The binder, a nanobody, covers a patch of a JAB domain-containing protein from Faecalibacterium where helices, strands and a loop meet, mixing hydrophobic side chains with polar ones. Every structure and binding effect described here is predicted by computer, and none is measured in a laboratory.

Target sequence: MLITESLYNLLYNLPSAPPEMGGLLGQSKNTINTIFVDSGKISFRKSCQYVPNELLLNQTISDWDAQGIIFKGIFHTHKEGHGCQCLSSADIVYIRSIMNAYVKKLYFPIVIPHTGVFPYLAVYDQLSGLSITPEELNLTL

Starting nanobody: DVQLQESGGGLVQAGGSLRLSCAASGSSSFIFAMGWWRQAPGKEREFVARIGIFGSKELADSVKGRFTISIDSAENTLALQMNRLKPEDTAVYYCFAEARGKYWGQGTQVTVSS

Backbone model:
């Protein structure tokens, strides 16, 4: 996953879970350089799990499309210091609810504040189904 | 480009039900919302329903409680379940998709007889 250094620094300095938060990553000029931060649904903020504000995120994707910004991924935070760098079973269920024949390729980075960003690539194929693989993070200016 | 193919329209008596389907195809693989608009004879096209990538749903007030929008994950098709149909629901129903711009189907006729 190729992102700008400025975007990496924004992700690195996000608030630690709990609560988990998330948001959208957008691309312009072949580099992921745009973020929208979503604090999640208020009724779930006391849990250890990010639950997205679906209508708000969908509107943001539509607004980005009008500006020529390509939606590329959905990030969420794990706890600073002790957070798992891997996707939970709940994260996998959520990714399966998103990926289909119309949404074939997305990044799902885990952000551990003050530790790093751990990207996963989800790919859906109608014959072979959903695959989720870890990817390297690459920075550019 | 996205190509949209609608099916399931037809003639039904008032109080009846219909299920519309829309399949998307083409080189664009990323659709972040789908939905339905309708146009009655002599009227402007009006919004019916929209579903987003995260499952968020929007319905026009005139169809709330009667129509349900969904994506069939097994068939990867957009569906509009229309219940308790009224003569004023008579229209051509157009599928649309948001995928780097907006794309439209050719429309399917729904006719509700009294």
């Amino acid at each position: 996953m190729l992102i700008t250094e400025s975007l990496y620094n924004l992700l690195y300095n996000l608030p630690s879970a709990p609560p988990e938060m998330g948001g959208l990553l957008g691309q312009s000029k072949n580099t992921i350089n745009t973020i929208f931060v979503d604090s999640g649904k208020i009724s779930f903020r006391k849990s250890c799990q990010y639950v997205p504000n679906e209508l708000l995120l969908n509107q943001t994707i539509s607004d980005w499309d009008a500006q020529g910004i390509i939606f590329k991924g959905i990030f969420h935070t794990h706890k600073e210091g002790h957070g798992c760098q891997c996707l939970s079973s709940a994260d996998i269920v959520y990714i399966r609810s998103i990926m289909n024949a119309y949404v074939k390729k997305l990044y799902f980075p885990i952000v551990i504040p003050h530790t790093g960003v751990f990207p996963y690539l989800a790919v859906y194929d109608q014959l072979s189904g959903l695959s989720i693989t870890p990817e390297e993070l690459n920075l550019t200016l | 480009d996205v190509q949209l193919q609608e099916s399931g329209g037809g003639l039904v008596q008032a109080g009846g039900s219909l299920r519309l389907s829309c399949a998307a195809s083409g080189s664009s693989s990323f659709i972040f919302a789908m939905g339905w608009w309708r146009q009655a004879p002599g009227k402007e096209r009006e919004f019916v329903a929209r579903i987003g990538i995260f499952g968020s749903k929007e319905l026009a007030d005139s169809v709330k409680g009667r129509f349900t929008i969904s994506i069939d994950s097994a068939e990867n098709t957009l569906a509009l379940q229309m219940n308790r149909l009224k003569p004023e629901d008579t229209a051509v129903y157009y599928c649309f998709a948001e995928a780097r711009g907006k794309y439209w189907g050719q429309g399917t006729q729904v006719t509700v007889s009294s």

Residues are numbered sequentially along each chain, without an antibody numbering scheme. Target residues are marked as such, and all others belong to the binder, whose three variable loops are CDR1, CDR2 and CDR3. Each trial modifies the running best, initially the starting nanobody, and is compared with it.

## Trial 1: Position 53

Q: Is the I53→L variant predicted to be the better binder here?

A: No, it is predicted to be comparable, so I53 stays. In CDR2, isoleucine packs against target F71, I98 and V103, while its backbone hydrogen-bonds to target N58. Leucine keeps all of these contacts. The two side chains share a size and a hydrophobic character, and this patch apparently accepts either branching pattern.

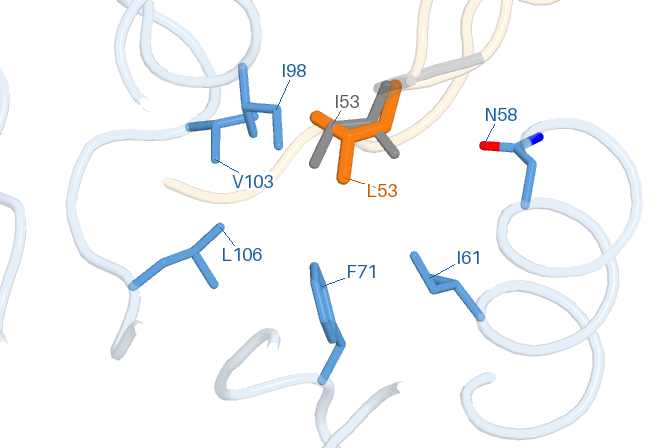
I53→L near target N58, F71, I98 and V103, with the old side chain in gray, the new one in orange and target residues in blue. Throughout, dashed lines are the polar contacts of just the one model drawn; the text counts only contacts that most of the models share.

## Trial 2: Position 100

Q: Is the R100→Y variant expected to bind the target less or more avidly than the running best?

A: About equally avidly, by prediction, and R100 remains. This CDR3 arginine rests against target I70. Tyrosine does too, and adds a hydrogen bond to the backbone of target F71. Elsewhere, S56 gains a hydrogen bond to target N58, while F32 loses touch with target S62. Extra hydrogen bonds need not help, perhaps because polar groups must give up water to form them.

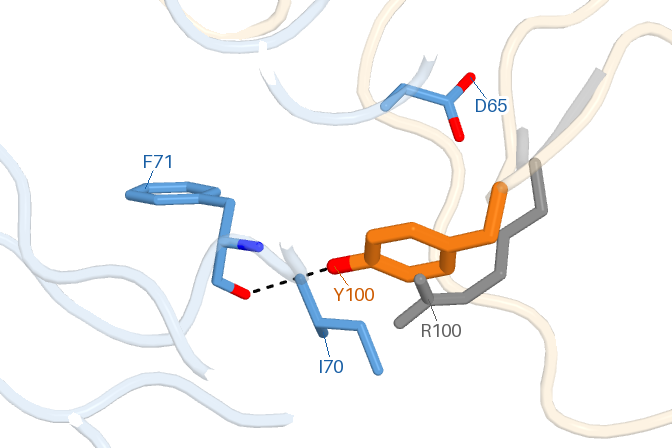
R100→Y beside target D65, I70 and F71.

## Trial 3: Position 53

Q: What happens to predicted binding in the I53→V variant?

A: It likely stays put, and the running best is unchanged. The shorter valine still meets target V103, but loses the packing against target F71 and I98 and the backbone hydrogen bond to target N58. Nearby, S56 picks up a hydrogen bond to that asparagine. Either this compensates or the lost contacts contribute little.

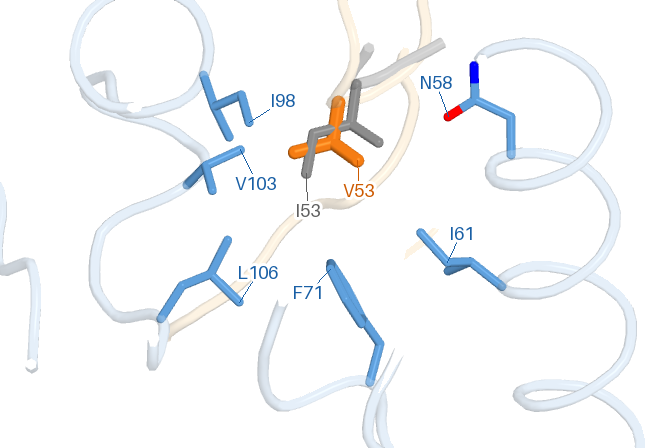
I53→V among target N58, F71, I98 and V103.

## Trial 4: Position 30

Q: Would F30→V likely compromise the binder's hold on the target?

A: Unlikely; the hold is predicted to tighten, and this variant becomes the running best. In CDR1, phenylalanine lies against target F71, V103 and L106, whereas valine touches only the latter two. Losing a contact does not explain the gain. One possibility is that a compact hydrophobic side chain fits this spot more comfortably than a bulky ring.

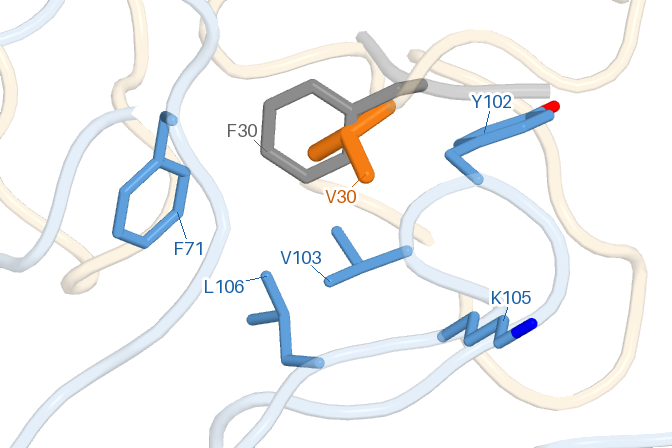
F30→V next to target F71, V103 and L106.

## Trial 5: Positions 32, 52 and 54

Q: True or false: combining F32→Y, G52→L and F54→N strengthens predicted binding.

A: False; computed binding gets much weaker, and the variant is dropped. In CDR2, F54 sits among target E54, L57, I61, I74 and I98, but the small, polar asparagine reaches only target E54. Leucine at 52 adds packing on target L55 and N58, where glycine merely grazes the latter. In CDR1, Y32 keeps target I61 and S62, loses target D65 and gains a backbone hydrogen bond to target N58. Emptying the hydrophobic pocket around position 54 is a plausible cause, though the three replacements cannot be separated.

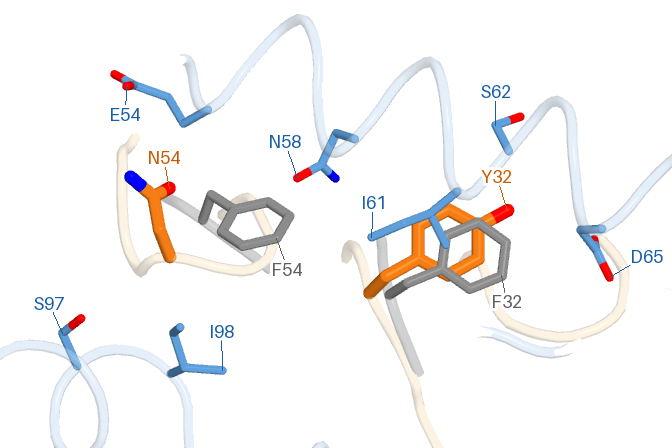
F54→N and F32→Y with target E54, N58, I61, S62, D65 and I98.

## Trial 6: Position 100

Q: Does the R100→G variant come out as the better binder in the prediction?

A: No, the two are predicted to be comparable, so arginine is retained. Glycine gives up the packing on target I70 but preserves the backbone hydrogen bond that R100 makes to target D65 in the running best. Since the whole side chain can go at no evident cost, the backbone probably matters more here.

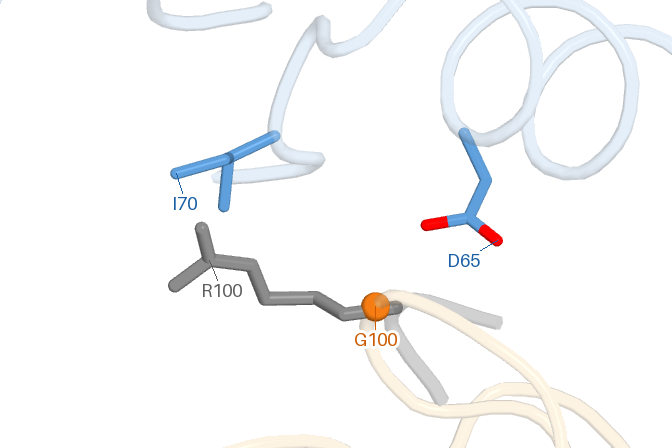
R100→G beside target D65 and I70.

## Trial 7: Positions 53, 54 and 58

Q: With I53→Y, F54→M and E58→L, should we expect the binder to bind less or more avidly?

A: Far less avidly, according to the prediction, and none of the three is kept. In the running best, these CDR2 residues span a largely hydrophobic stretch: I53 against target F71, I98 and V103, F54 in its pocket, and E58 against target L55. The variant cannot be placed reliably on the target, so its contacts are unknown. Tyrosine may crowd position 53, or flexible methionine may be a poor substitute for a flat ring.

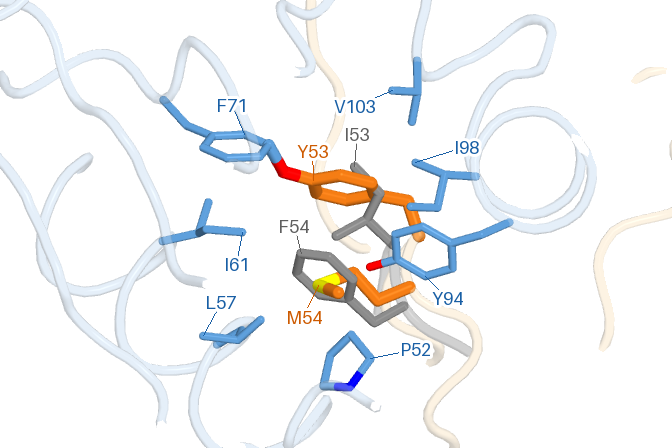
F54→M and I53→Y near target L57, I61, F71, I98 and V103.

## Trial 8: Position 29

Q: What does S29→D do to modelled binding?

A: It likely goes up, and D29 joins V30 in the running best. Serine in this CDR1 position only brushes target Y102. Aspartate packs against target K105 and forms a backbone-to-backbone hydrogen bond with target K104, to which the backbone of G26 now bonds as well. A negative charge beside two lysines may help draw the loop into place, although no salt bridge is seen.

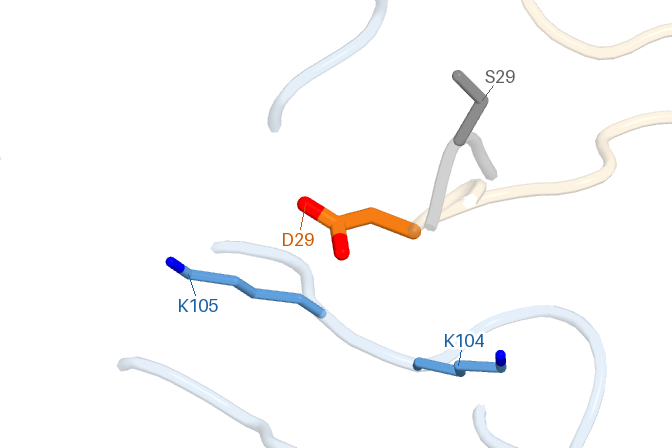
S29→D alongside target K104 and K105.

## Trial 9: Positions 52, 55 and 100

Q: Would G52→D, G55→R and R100→E together be likely to compromise the hold on the target?

A: Unlikely; the modelled hold tightens, and all three carry forward into the running best. In CDR2, D52 packs on target N58, which glycine hardly reaches. R55 skims target S97, I98 and N100, where glycine has no lasting contact. E100 keeps arginine's contacts with target D65 and I70. R50 also gains a hydrogen bond to target N58, while I53 loses its contacts with target N58 and I98. Better polar pairing around that asparagine may contribute, but no single replacement can take the credit.

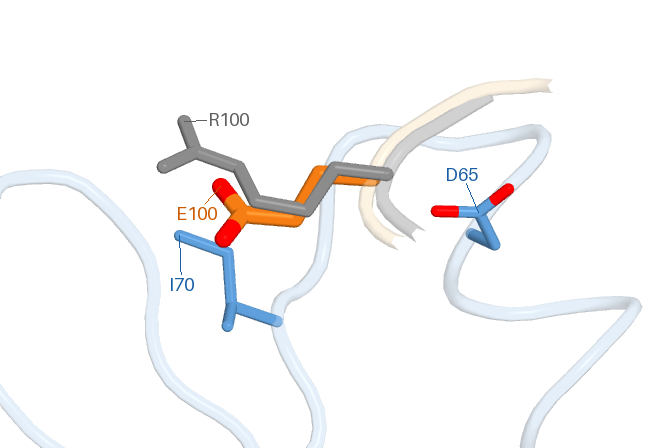
R100→E beside target D65 and I70.

## Trial 10: Position 53

Q: True or false: I53→V strengthens modelled binding now that its neighbors have changed.

A: False; predicted binding is essentially unchanged, and I53 stays. Isoleucine now touches target F71 and V103, and valine retains only the second. As in trial 3, shortening this side chain makes little difference, suggesting that its reach to target F71 is dispensable.

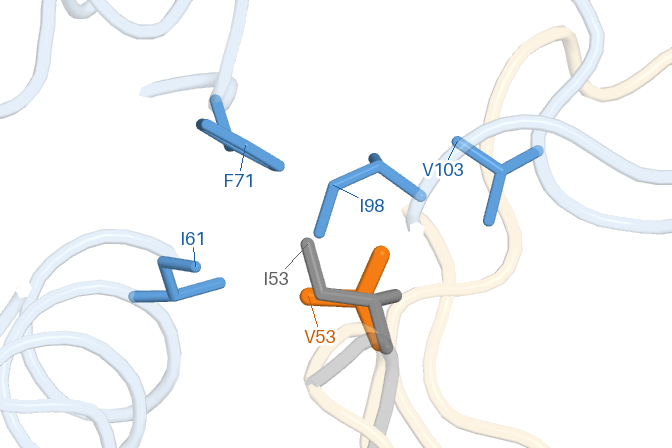
I53→V near target I61, F71, I98 and V103.

## Trial 11: Position 32

Q: Is the F32→H variant predicted to outdo the running best?

A: No, it is predicted to be on a par, and F32 is retained. Phenylalanine lies across target I61, S62 and D65 on a helix. The smaller, more polar histidine ring meets only target I61, which may be the part of this contact that counts.

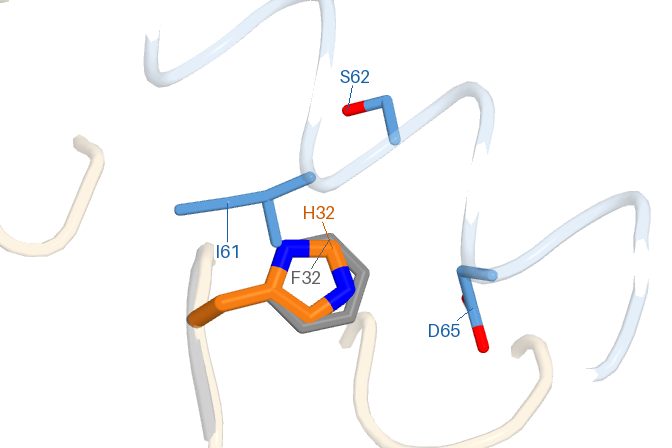
F32→H against target I61, S62 and D65.

## Trial 12: Positions 29, 31 and 50

Q: Is a variant carrying D29→W, I31→M and R50→Y predicted to bind less or more avidly?

A: Much less avidly in the model, so it is set aside. In the running best, D29 and I31 pair their backbones with target K104 and Y102 respectively, while R50 in CDR2 hydrogen-bonds to target N58 and S62. No dependable arrangement of the complex emerges for the variant. Bulky tryptophan could disturb the backbone pairing, and tyrosine may fail to reproduce arginine's bonds, but the cause remains unresolved.

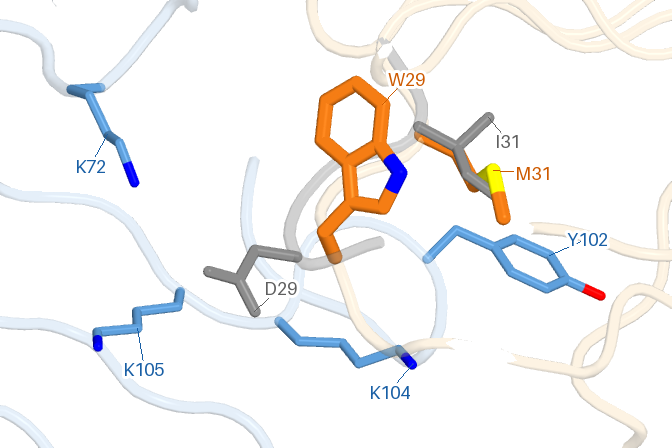
D29→W and I31→M near target Y102, K104 and K105, with the variant laid onto the earlier design's pose.

## Trial 13: Positions 30, 56 and 101

Q: What happens to computed binding with V30→L, S56→G and G101→S?

A: It likely goes down sharply, leaving the running best as it is. V30 by now touches target F71, V103 and L106, and leucine loses the last of these. Glycine at 56 gives up serine's faint contact with target E54. In CDR3, S101 lacks glycine's backbone hydrogen bond to target D65, and neighboring E100 loses both target D65 and I70. G26 also lets go of target K104. CDR3 may need a backbone shape that glycine adopts easily, though the other replacements could share the blame.

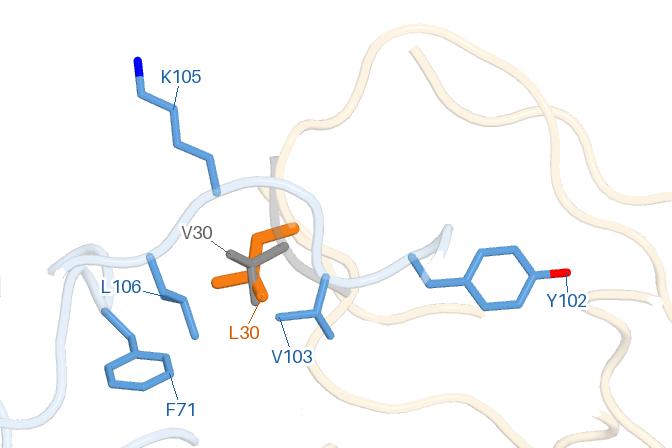
V30→L next to target F71, V103 and L106.

## Trial 14: Position 54

Q: Would F54→R be expected to compromise the hold on the target?

A: Yes, it is predicted to compromise it severely, and F54 stays. The ring nestles among target L57, I61, I74 and I98, with target E54 and N58 alongside. With arginine, the model finds no trustworthy binding position. Burying a charge among hydrophobic side chains is probably too costly, even with a glutamate nearby. This lone replacement shows that position 54 matters, consistent with trials 5 and 7.

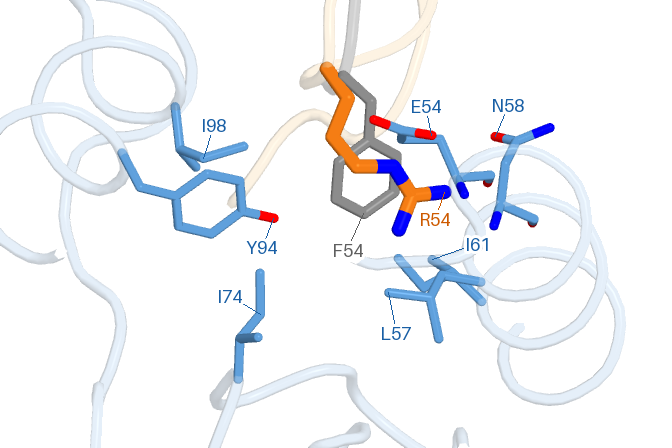
F54→R among target E54, L57, I61, I74 and I98, with the variant laid onto the earlier design's pose.

## Trial 15: Positions 28, 32 and 101

Q: True or false: S28→L, F32→Y and G101→I together strengthen computed binding.

A: False; predicted binding gets far weaker, and the variant is discarded. In CDR1, L28 loses serine's slight contact with target K104, and G26 loses its hydrogen bond there. Y32 keeps target I61 and D65, adding a hydrogen bond to the latter, but leaves target S62. I101, like S101 earlier, loses the backbone bond to target D65. New hydrogen bonds to target Y102 and S97 evidently do not compensate. Both G101 replacements and both Y32 variants fare poorly, but always alongside other changes.

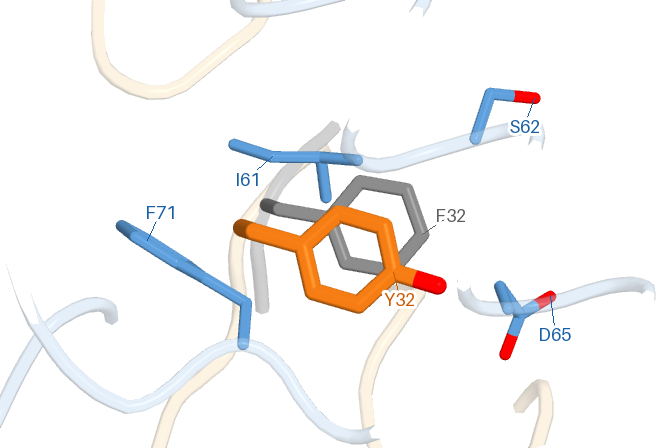
F32→Y with target I61, S62, D65 and F71.

## The resulting design

The overall best comes from trial 9 and carries S29→D, F30→V, G52→D, G55→R and R100→E. It is predicted to bind far better than the starting nanobody, with a confidently modelled interface.

Final sequence: DVQLQESGGGLVQAGGSLRLSCAASGSSDVIFAMGWWRQAPGKEREFVARIDIFRSKELADSVKGRFTISIDSAENTLALQMNRLKPEDTAVYYCFAEAEGKYWGQGTQVTVSS

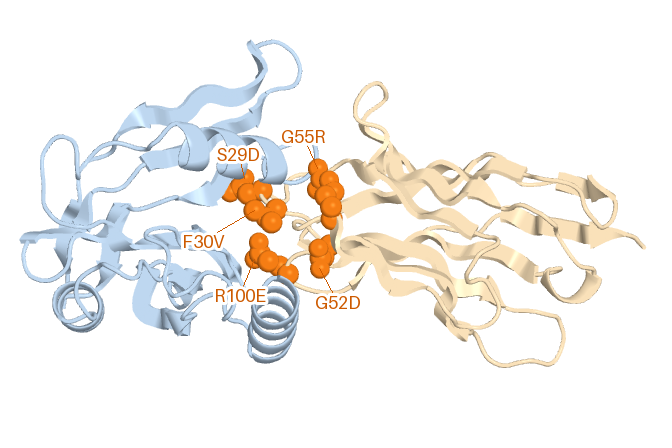
The whole final complex, with the target in pale blue, the binder in pale orange and side chains that differ from the start as orange spheres.

## What this target wants

The predictions favor a large hydrophobic side chain at binder position 54, where phenylalanine fills the pocket of target L57, I61, I74 and I98. They favor compact valine at 30, against target V103 and L106, and aspartate at 29, beside target K104 and K105. The backbones of G26, D29 and I31 fasten CDR1 to the target loop, whose Y102 is also held by framework residues, including A24 and N76.

Along the target helix, the best model pairs R50 with target N58 and S62, and the backbones of E100 and G101 with target D65. Positions 53 and 100 are more forgiving: the first accepts isoleucine, leucine or valine, and the second a wide range of side chains. Position 32 takes phenylalanine or histidine.

Above all, the predictions argue against arginine at 54, and probably against other polar residues there. More tentatively, because these changes come only in combinations, they discourage replacing G101 or R50, putting tryptophan at 29, or using tyrosine at 32 or 53.